The target is a DUF3263 domain-containing protein from Kocuria.

Target sequence: MTTTTEEHPTALAGDAPDVLDEFERAMLDLEGQRFKYAGIKRDAITKLMVEHGYRDHSPDIRFYQILNTLIERPAAWEYAPALMKRLAEKRSL

Starting nanobody, numbered sequentially along the chain: QVQLVESGGGLVQAGGSLRLSCAASGFTKKPFQMAWYRQAPGKEREWVAAIYILSGEIKYADSVKGRFTISRDNAKNTVYLQMNSLKPEDTAVYYCYVFRAKKYWGQGTQVTVSA

Predicted complex (target, then binder):
Amino acid sequence: MTTTTEEHPTALAGDAPDVLDEFERAMLDLEGQRFKYAGIKRDAITKLMVEHGYRDHSPDIRFYQILNTLIERPAAWEYAPALMKRLAEKRSL
Amino acid sequence: QVQLVESGGGLVQAGGSLRLSCAASGFTKKPFQMAWYRQAPGKEREWVAAIYILSGEIKYADSVKGRFTISRDNAKNTVYLQMNSLKPEDTAVYYCYVFRAKKYWGQGTQVTVSA
């Protein structure tokens, strides 16, 4: 008896749970970018979060709360595999 | 080596119930997602239900909401699918799915619902 690892590049049906939306893709793009200074990254996070309707006092905290849920999503590993590996390692996952 | 072993499939009349189990072994770290997919003859494999392990979130395909319940045993890496109010349209091979950085699939168990 053997399990087979198989990746299907075909898009899932319309009610599939594992499709990244525009916001989730933008979060991954932002986290994967290199920033010279932490303040620049924080401002970019704030801008992204506000653009998507988040009015939290600490938008960076909410950003990382949401980002950390993406580790359990296969779509995020397909979209940004190196980033997902790094995030999982930092959290000892 | 990773193994996923499904059980609990069979023949049942419409309106009946079945409970599927999937025992996952060979994982050295906690899975990120456990799920069920199904494939009817001549159709593409479709998602049915999922548990996201870190968040605890549970999601269902619209076609099974209110009839199917996914659950797991935290201690054993075992996932279940309780299928109630079965319809002929639920006839398919049901596949266990585990996501841990890679996607893992079981061999499938046949569910046949007669009118």

Every structure and every change in binding described here comes from computation, not from experiment.

## Mutant 1: Q33L and A101E

With Q33L in CDR1 and A101E in CDR3, the nanobody scores above the starting design. Q33 only grazes the target's E72 and P74, whereas leucine settles against P74, plausibly a better match for the nonpolar proline ring. E101 rests on the target's W77, as the alanine did. The binder also shifts, and its F99 loses touch with the target's R73. Either mutation could be responsible for the gain, and both are kept in the parent sequence, the best design so far and the base for the next mutant.

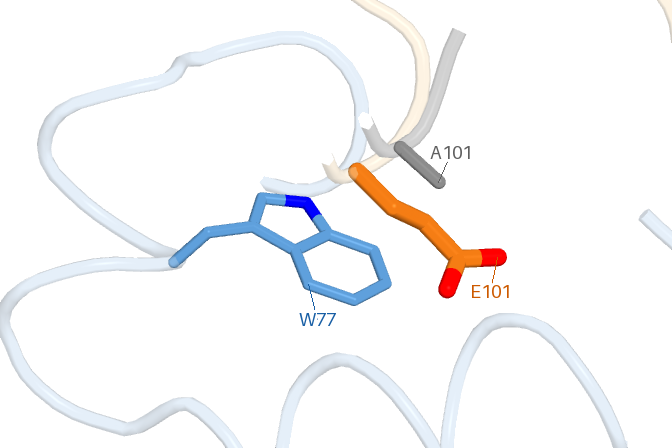
A101E beside W77, with the old side chain in gray, the new one in orange and the target in blue. Dashes in these pictures mark polar contacts in a single prediction; the discussion ignores those that don't recur across predictions.

## Mutant 2: Y97R and K103R

Putting two arginines into CDR3, Y97R and K103R, gives a mutant that scores below the parent sequence. R103 preserves the lysine's salt bridge to the target's E78. At position 97, tyrosine brushes the target's P74, but arginine finds no lasting partner, and the pose moves. A charge with nothing to pair with may be costly here, though so small a change in contacts leaves the cause uncertain.

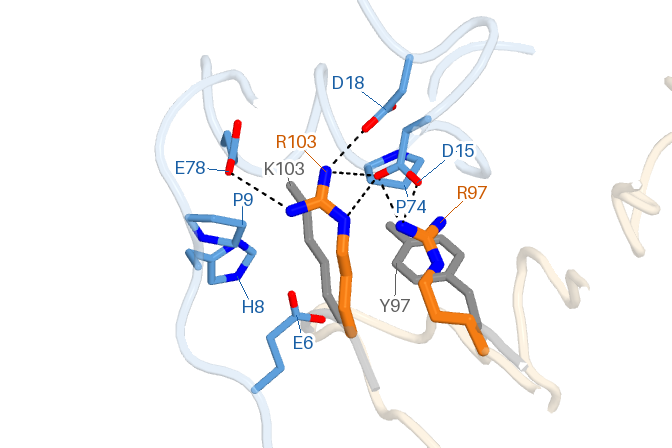
K103R and Y97R, with target residues including D15, D18, P74 and E78.

## Mutant 3: K29M and F99D

K29M in CDR1, together with F99D in CDR3, scores far below the parent sequence, and the complex can no longer be modelled reliably. In the parent, K29 lies against the target's last residue, L93, and hydrogen bonds to its backbone, while F99 covers the target's P74 and W77. Methionine cannot donate that bond, and aspartate puts a charge where an aromatic ring met a nonpolar surface. Both are plausible liabilities.

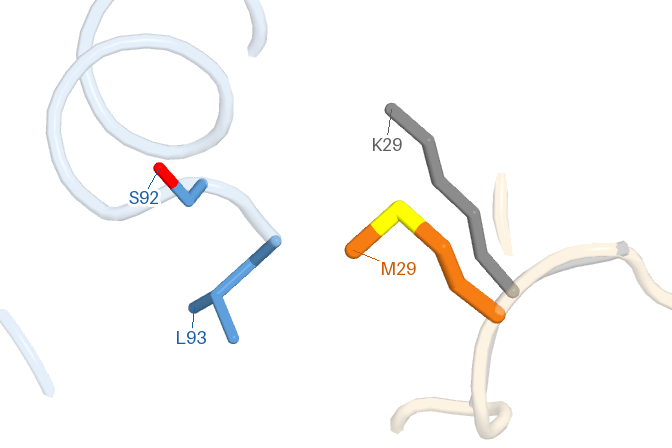
K29M laid onto the parent's pose, near the target's S92 and L93.

## Mutant 4: Y52F and L54S

The CDR2 pair Y52F and L54S lands far below the parent sequence. F52 keeps the tyrosine's contacts with the target's E72 and R73 and adds P17. S54 retains the backbone hydrogen bond to E72 but is too small to reproduce leucine's packing against E72 and L93.

As the binder moves, its Y97 gains contact with P74, but its K29 and R100 both let go of L93, and its K59 ends up near the like-charged R73. The loosened hold on the target's tail and this repulsion could each contribute.

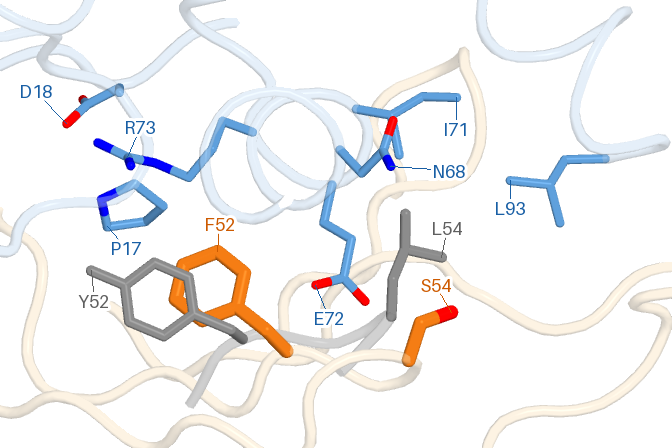
Y52F and L54S, with target residues including P17, E72, R73 and L93.

## Mutant 5: Y52T and E57I

Y52T and E57I, both in CDR2, lift the score above that of the parent sequence. The smaller threonine stays on the target's E72 and gives up R73. E57 has no stable partner, but isoleucine reaches the target's T69. Trading an idle negative charge for a nonpolar contact may well help beside a helix that carries the acidic E72.

The pose adjusts too: the binder's L33 moves from P74 to P17, Y97 packs against P74, and F99 regains R73. Both mutations join the parent sequence.

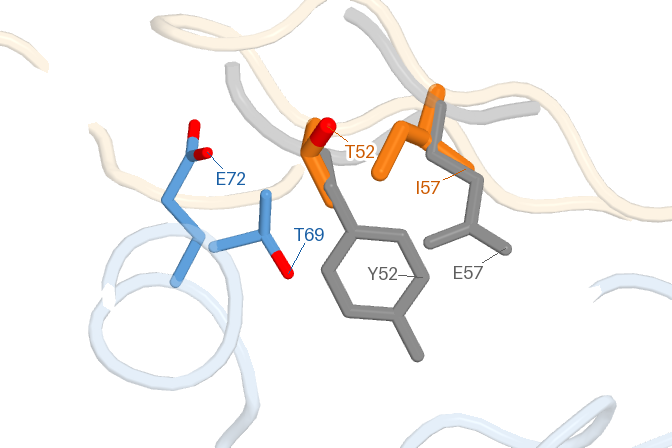
Y52T and E57I near the target's T69 and E72, with the old binder laid onto the new pose.

## Mutant 6: Y97D and F99L

Changing CDR3 with Y97D and F99L drops the score far below the parent sequence and leaves no dependable binding pose. The parent's Y97 sits on the target's P74, and its F99 spreads across E72, R73, P74 and W77. Leucine is still hydrophobic but lacks the broad, flat face of phenylalanine, and aspartate is a poor partner for proline. Losing both rings at once probably undermines this patch.

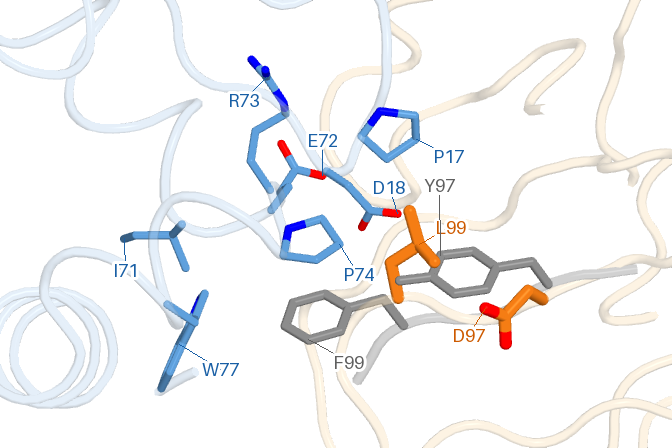
F99L and Y97D laid onto the parent's pose, with target residues including E72, R73, P74 and W77.

## Mutant 7: I57V, Y97N and F99V

This mutant combines I57V in CDR2 with Y97N and F99V in CDR3, and it scores far below the parent sequence. Its placement on the target is uncertain. All three side chains shrink: the one touching the target's T69 loses a single carbon, while the two around P74 lose their aromatic rings. The larger CDR3 changes are the likelier cause, although they are not tested separately.

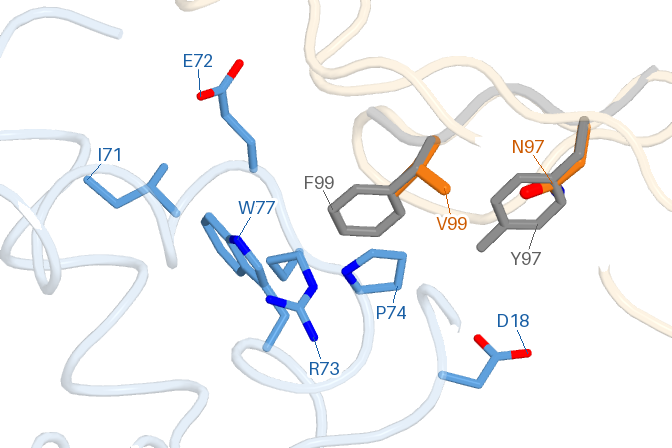
F99V and Y97N laid onto the parent's pose, with target residues including R73, P74 and W77.

## Mutant 8: K29F, F32L and Y97N

K29F and F32L in CDR1, plus Y97N in CDR3, put the score far below the parent sequence. F29 lies against the target's L93, which the lysine now only skims. However, F32 reaches the target's I71, E72, W77 and L93, and leucine holds on to just E72 and W77. N97 loses P74, and in the shifted pose the binder's L33 leaves P17. The new contact at position 29 apparently cannot make up for the nonpolar packing lost elsewhere.

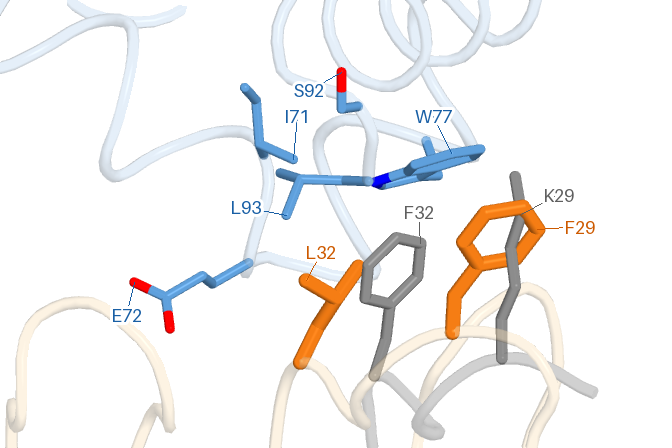
F32L and K29F, with the target's I71, E72, W77, S92 and L93.

## Mutant 9: A50V, K59W and K102G

A50V and K59W in CDR2, with K102G in CDR3, score above the parent sequence. Valine closes in on the target's P17, which alanine hardly reaches. K59 forms a salt bridge with the target's D15. Tryptophan gives that up but lies across A13, A16, P17 and R73 and hydrogen bonds to the backbone of G14. A large ring with its own hydrogen bond donor seems well suited to this loop of small residues. Position 102 has no steady contact before or after.

Elsewhere, the binder's S55 gains T69, while L33 loses P17 and the framework residue W47 loses D15. W59 is the most visible change, but the credit belongs to the trio, and all three carry forward.

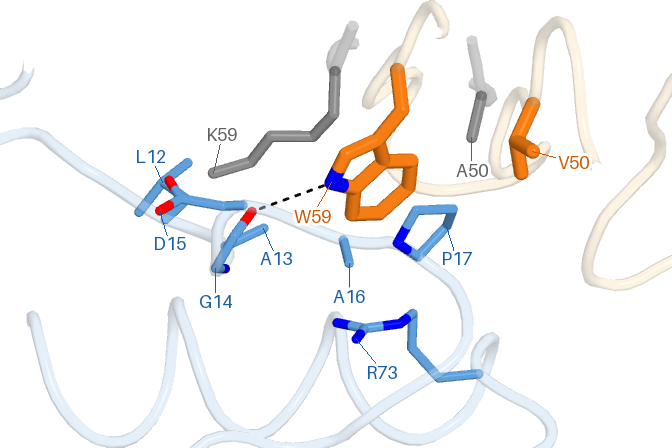
K59W and A50V, with the target's loop from L12 to P17 and its R73.

## Mutant 10: F32L and Y97R

Pairing F32L in CDR1 with Y97R in CDR3 scores far below the parent sequence, with no trustworthy model of the complex. The mutations remove the ring that links the target's I71, E72, W77 and L93 and the ring that rests on P74. Each has already appeared in a lower-scoring mutant, and the reduced reach of leucine in mutant 8 suggests that position 32 needs a larger side chain.

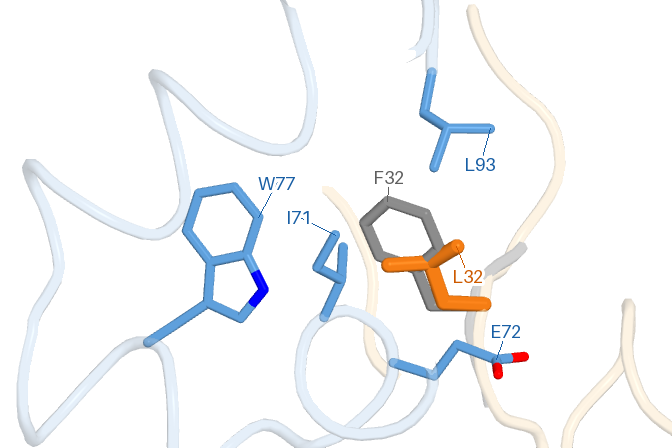
F32L laid onto the parent's pose, among the target's I71, E72, W77 and L93.

## Mutant 11: V50F and L54A

With V50F and L54A in CDR2, the score falls far below the parent sequence, and the prediction settles on no convincing pose. V50 already touches the target's P17, so a much larger ring may crowd it. Alanine at position 54 has the opposite problem, being probably too short to span the target's E72 and L93 as leucine does.

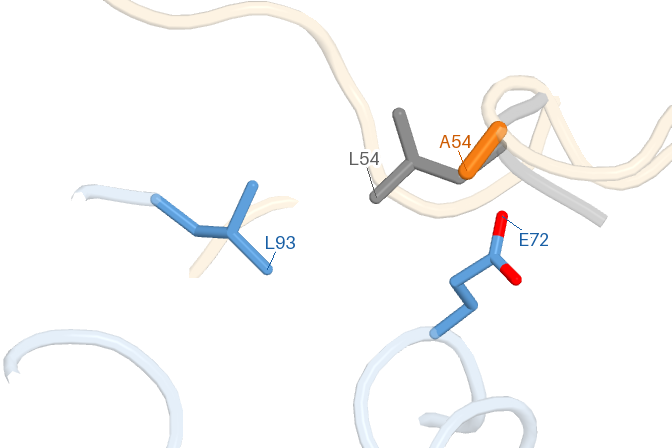
L54A laid onto the parent's pose, beside the target's E72 and L93.

## Mutant 12: S55Y, I57L and F99N

The combination of S55Y and I57L in CDR2 and F99N in CDR3 scores far below the parent sequence. Y55 keeps the target's T69 and the backbone hydrogen bond to E72, and it adds N68, but serine's side-chain bond to E72 disappears. L57 touches T69 much as isoleucine does. N99 retains only P74, releasing E72, R73 and W77.

The pose shifts, separating the binder's W59 from G14 and A16 and breaking the salt bridge from its K103 to E78. The damage thus appears to spread well beyond the mutated positions.

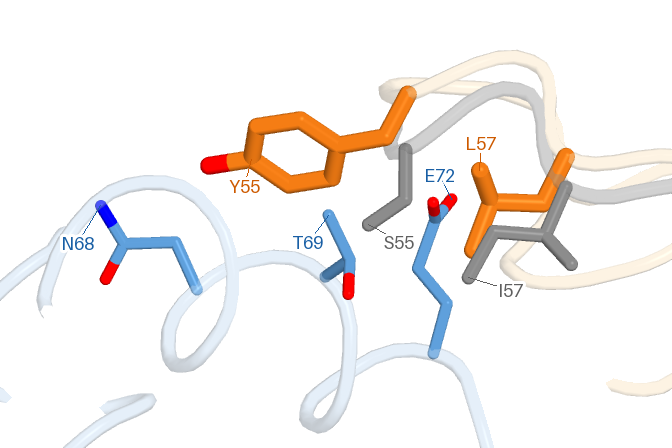
S55Y and I57L near the target's N68, T69 and E72, with the old binder laid onto the new pose.

## Mutant 13: F32H, T52N and S55Q

F32H in CDR1, alongside T52N and S55Q in CDR2, leaves the mutant far below the parent sequence and without a well-defined pose. All three parent residues touch the target's E72. Histidine brings a more polar ring to the patch around I71 and W77, asparagine lacks threonine's methyl group, and glutamine may be too long to copy serine's hydrogen bond. Any of these could upset the fit.

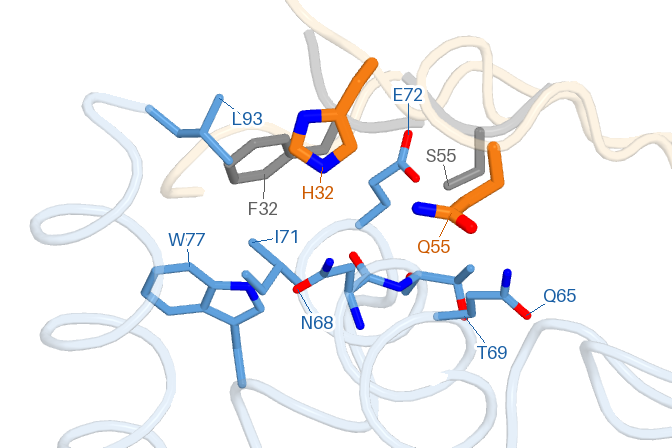
F32H and S55Q laid onto the parent's pose, with target residues including T69, I71, E72 and W77.

## Mutant 14: I53Y and L54N

The neighboring CDR2 mutations I53Y and L54N score far below the parent sequence, and the binder cannot be placed with confidence. In the parent, both positions hydrogen bond to the target's E72 through their backbones. Such bonds can survive a new side chain, but only if the loop keeps its shape, which a bulky tyrosine might disturb. Asparagine also offers little of the nonpolar surface that L54 presents to the target's L93.

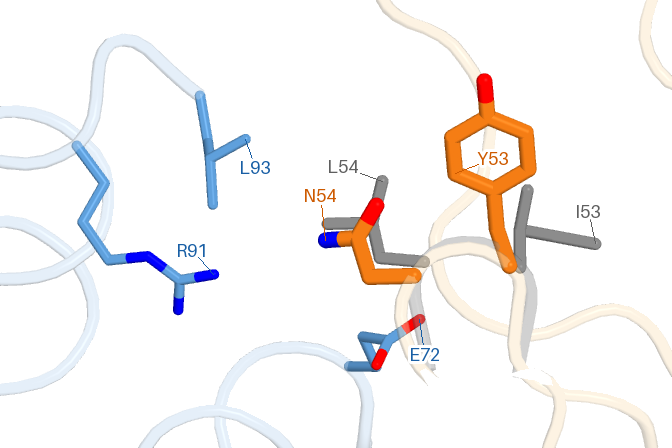
L54N and I53Y laid onto the parent's pose, with the target's E72, R91 and L93.

## Mutant 15: T52N and R100V

T52N in CDR2 and R100V in CDR3 together score far below the parent sequence, yielding no credible pose. T52 packs against the target's E72, while R100 has only a glancing contact with L93. These modest contacts do not explain so large a drop. Asparagine may fit poorly at position 52, as mutant 13 also hints, or either mutation may alter the shape of its loop.

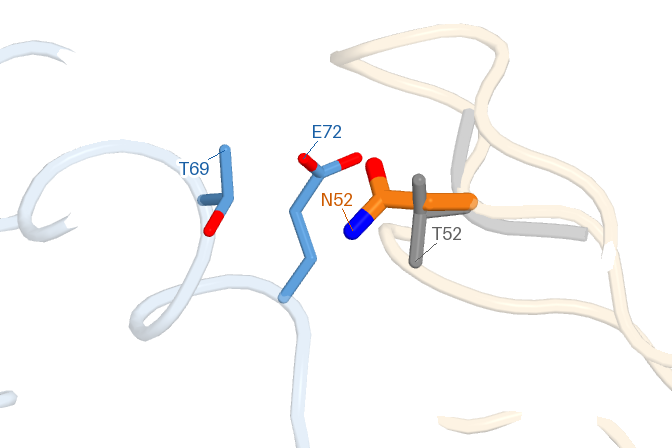
T52N laid onto the parent's pose, near the target's T69 and E72.

## Mutant 16: L54I and Y97L

L54I in CDR2 with Y97L in CDR3 scores about level with the parent sequence, which stays in place. Isoleucine reproduces leucine's backbone hydrogen bond to the target's E72 and its packing on E72 and L93. L97 loses the target's P74, and as the pose shifts, the binder's K103 leaves its salt bridge with E78 to lie against P74 instead. Neither the ring at position 97 nor that salt bridge looks indispensable.

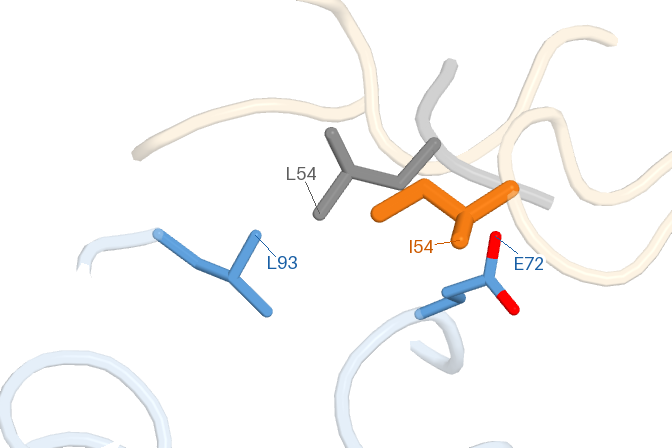
L54I beside the target's E72 and L93.

## The final design

The best design overall is mutant 9, which carries Q33L, A50V, Y52T, E57I, K59W, A101E and K102G. It scores far above the starting nanobody, and its interface is predicted with confidence.

Final sequence: QVQLVESGGGLVQAGGSLRLSCAASGFTKKPFLMAWYRQAPGKEREWVAVITILSGIIWYADSVKGRFTISRDNAKNTVYLQMNSLKPEDTAVYYCYVFREGKYWGQGTQVTVSA

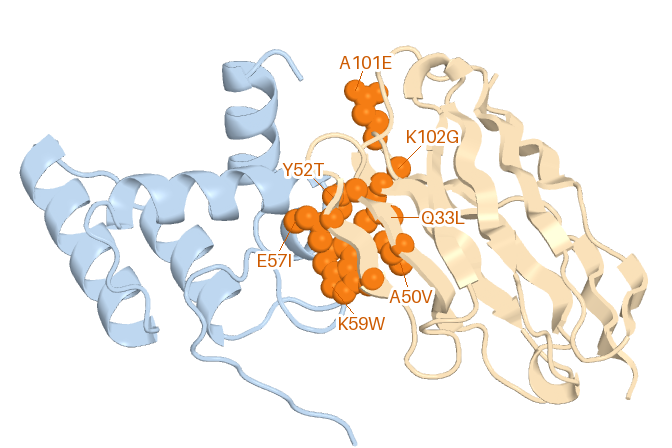
The final complex, with the target in pale blue, the binder in pale orange and the side chains that differ from the start as orange spheres.

## What this target wants

Since the mutations always come in groups, preferences at single positions are inferences. The predictions favor phenylalanine at binder positions 32 and 99, covering the target's surface from I71 to W77, with F32 also reaching L93. Every mutant that replaces either ring scores far below its parent.

Around the target's E72, they favor a CDR2 that offers backbone hydrogen bonds from positions 53 to 55, with threonine at 52, serine at 55 and a branched hydrophobic residue, leucine or isoleucine, at 54 to meet L93. Isoleucine at 57 adds contact with the target's T69. For the target's loop from A13 to P17, the favored pairing is valine at 50 and tryptophan at 59, next to the framework's W47.

Position 97 accepts tyrosine or, alongside L54I, leucine, whereas all mutants with arginine, aspartate or asparagine there score lower. The predictions also argue against small or polar side chains at 54, asparagine at 52, and extra bulk at 50 or 55. Overall, they favor keeping the two phenylalanines and the hydrogen bonds to E72 while extending nonpolar contact toward T69 and the P17 loop.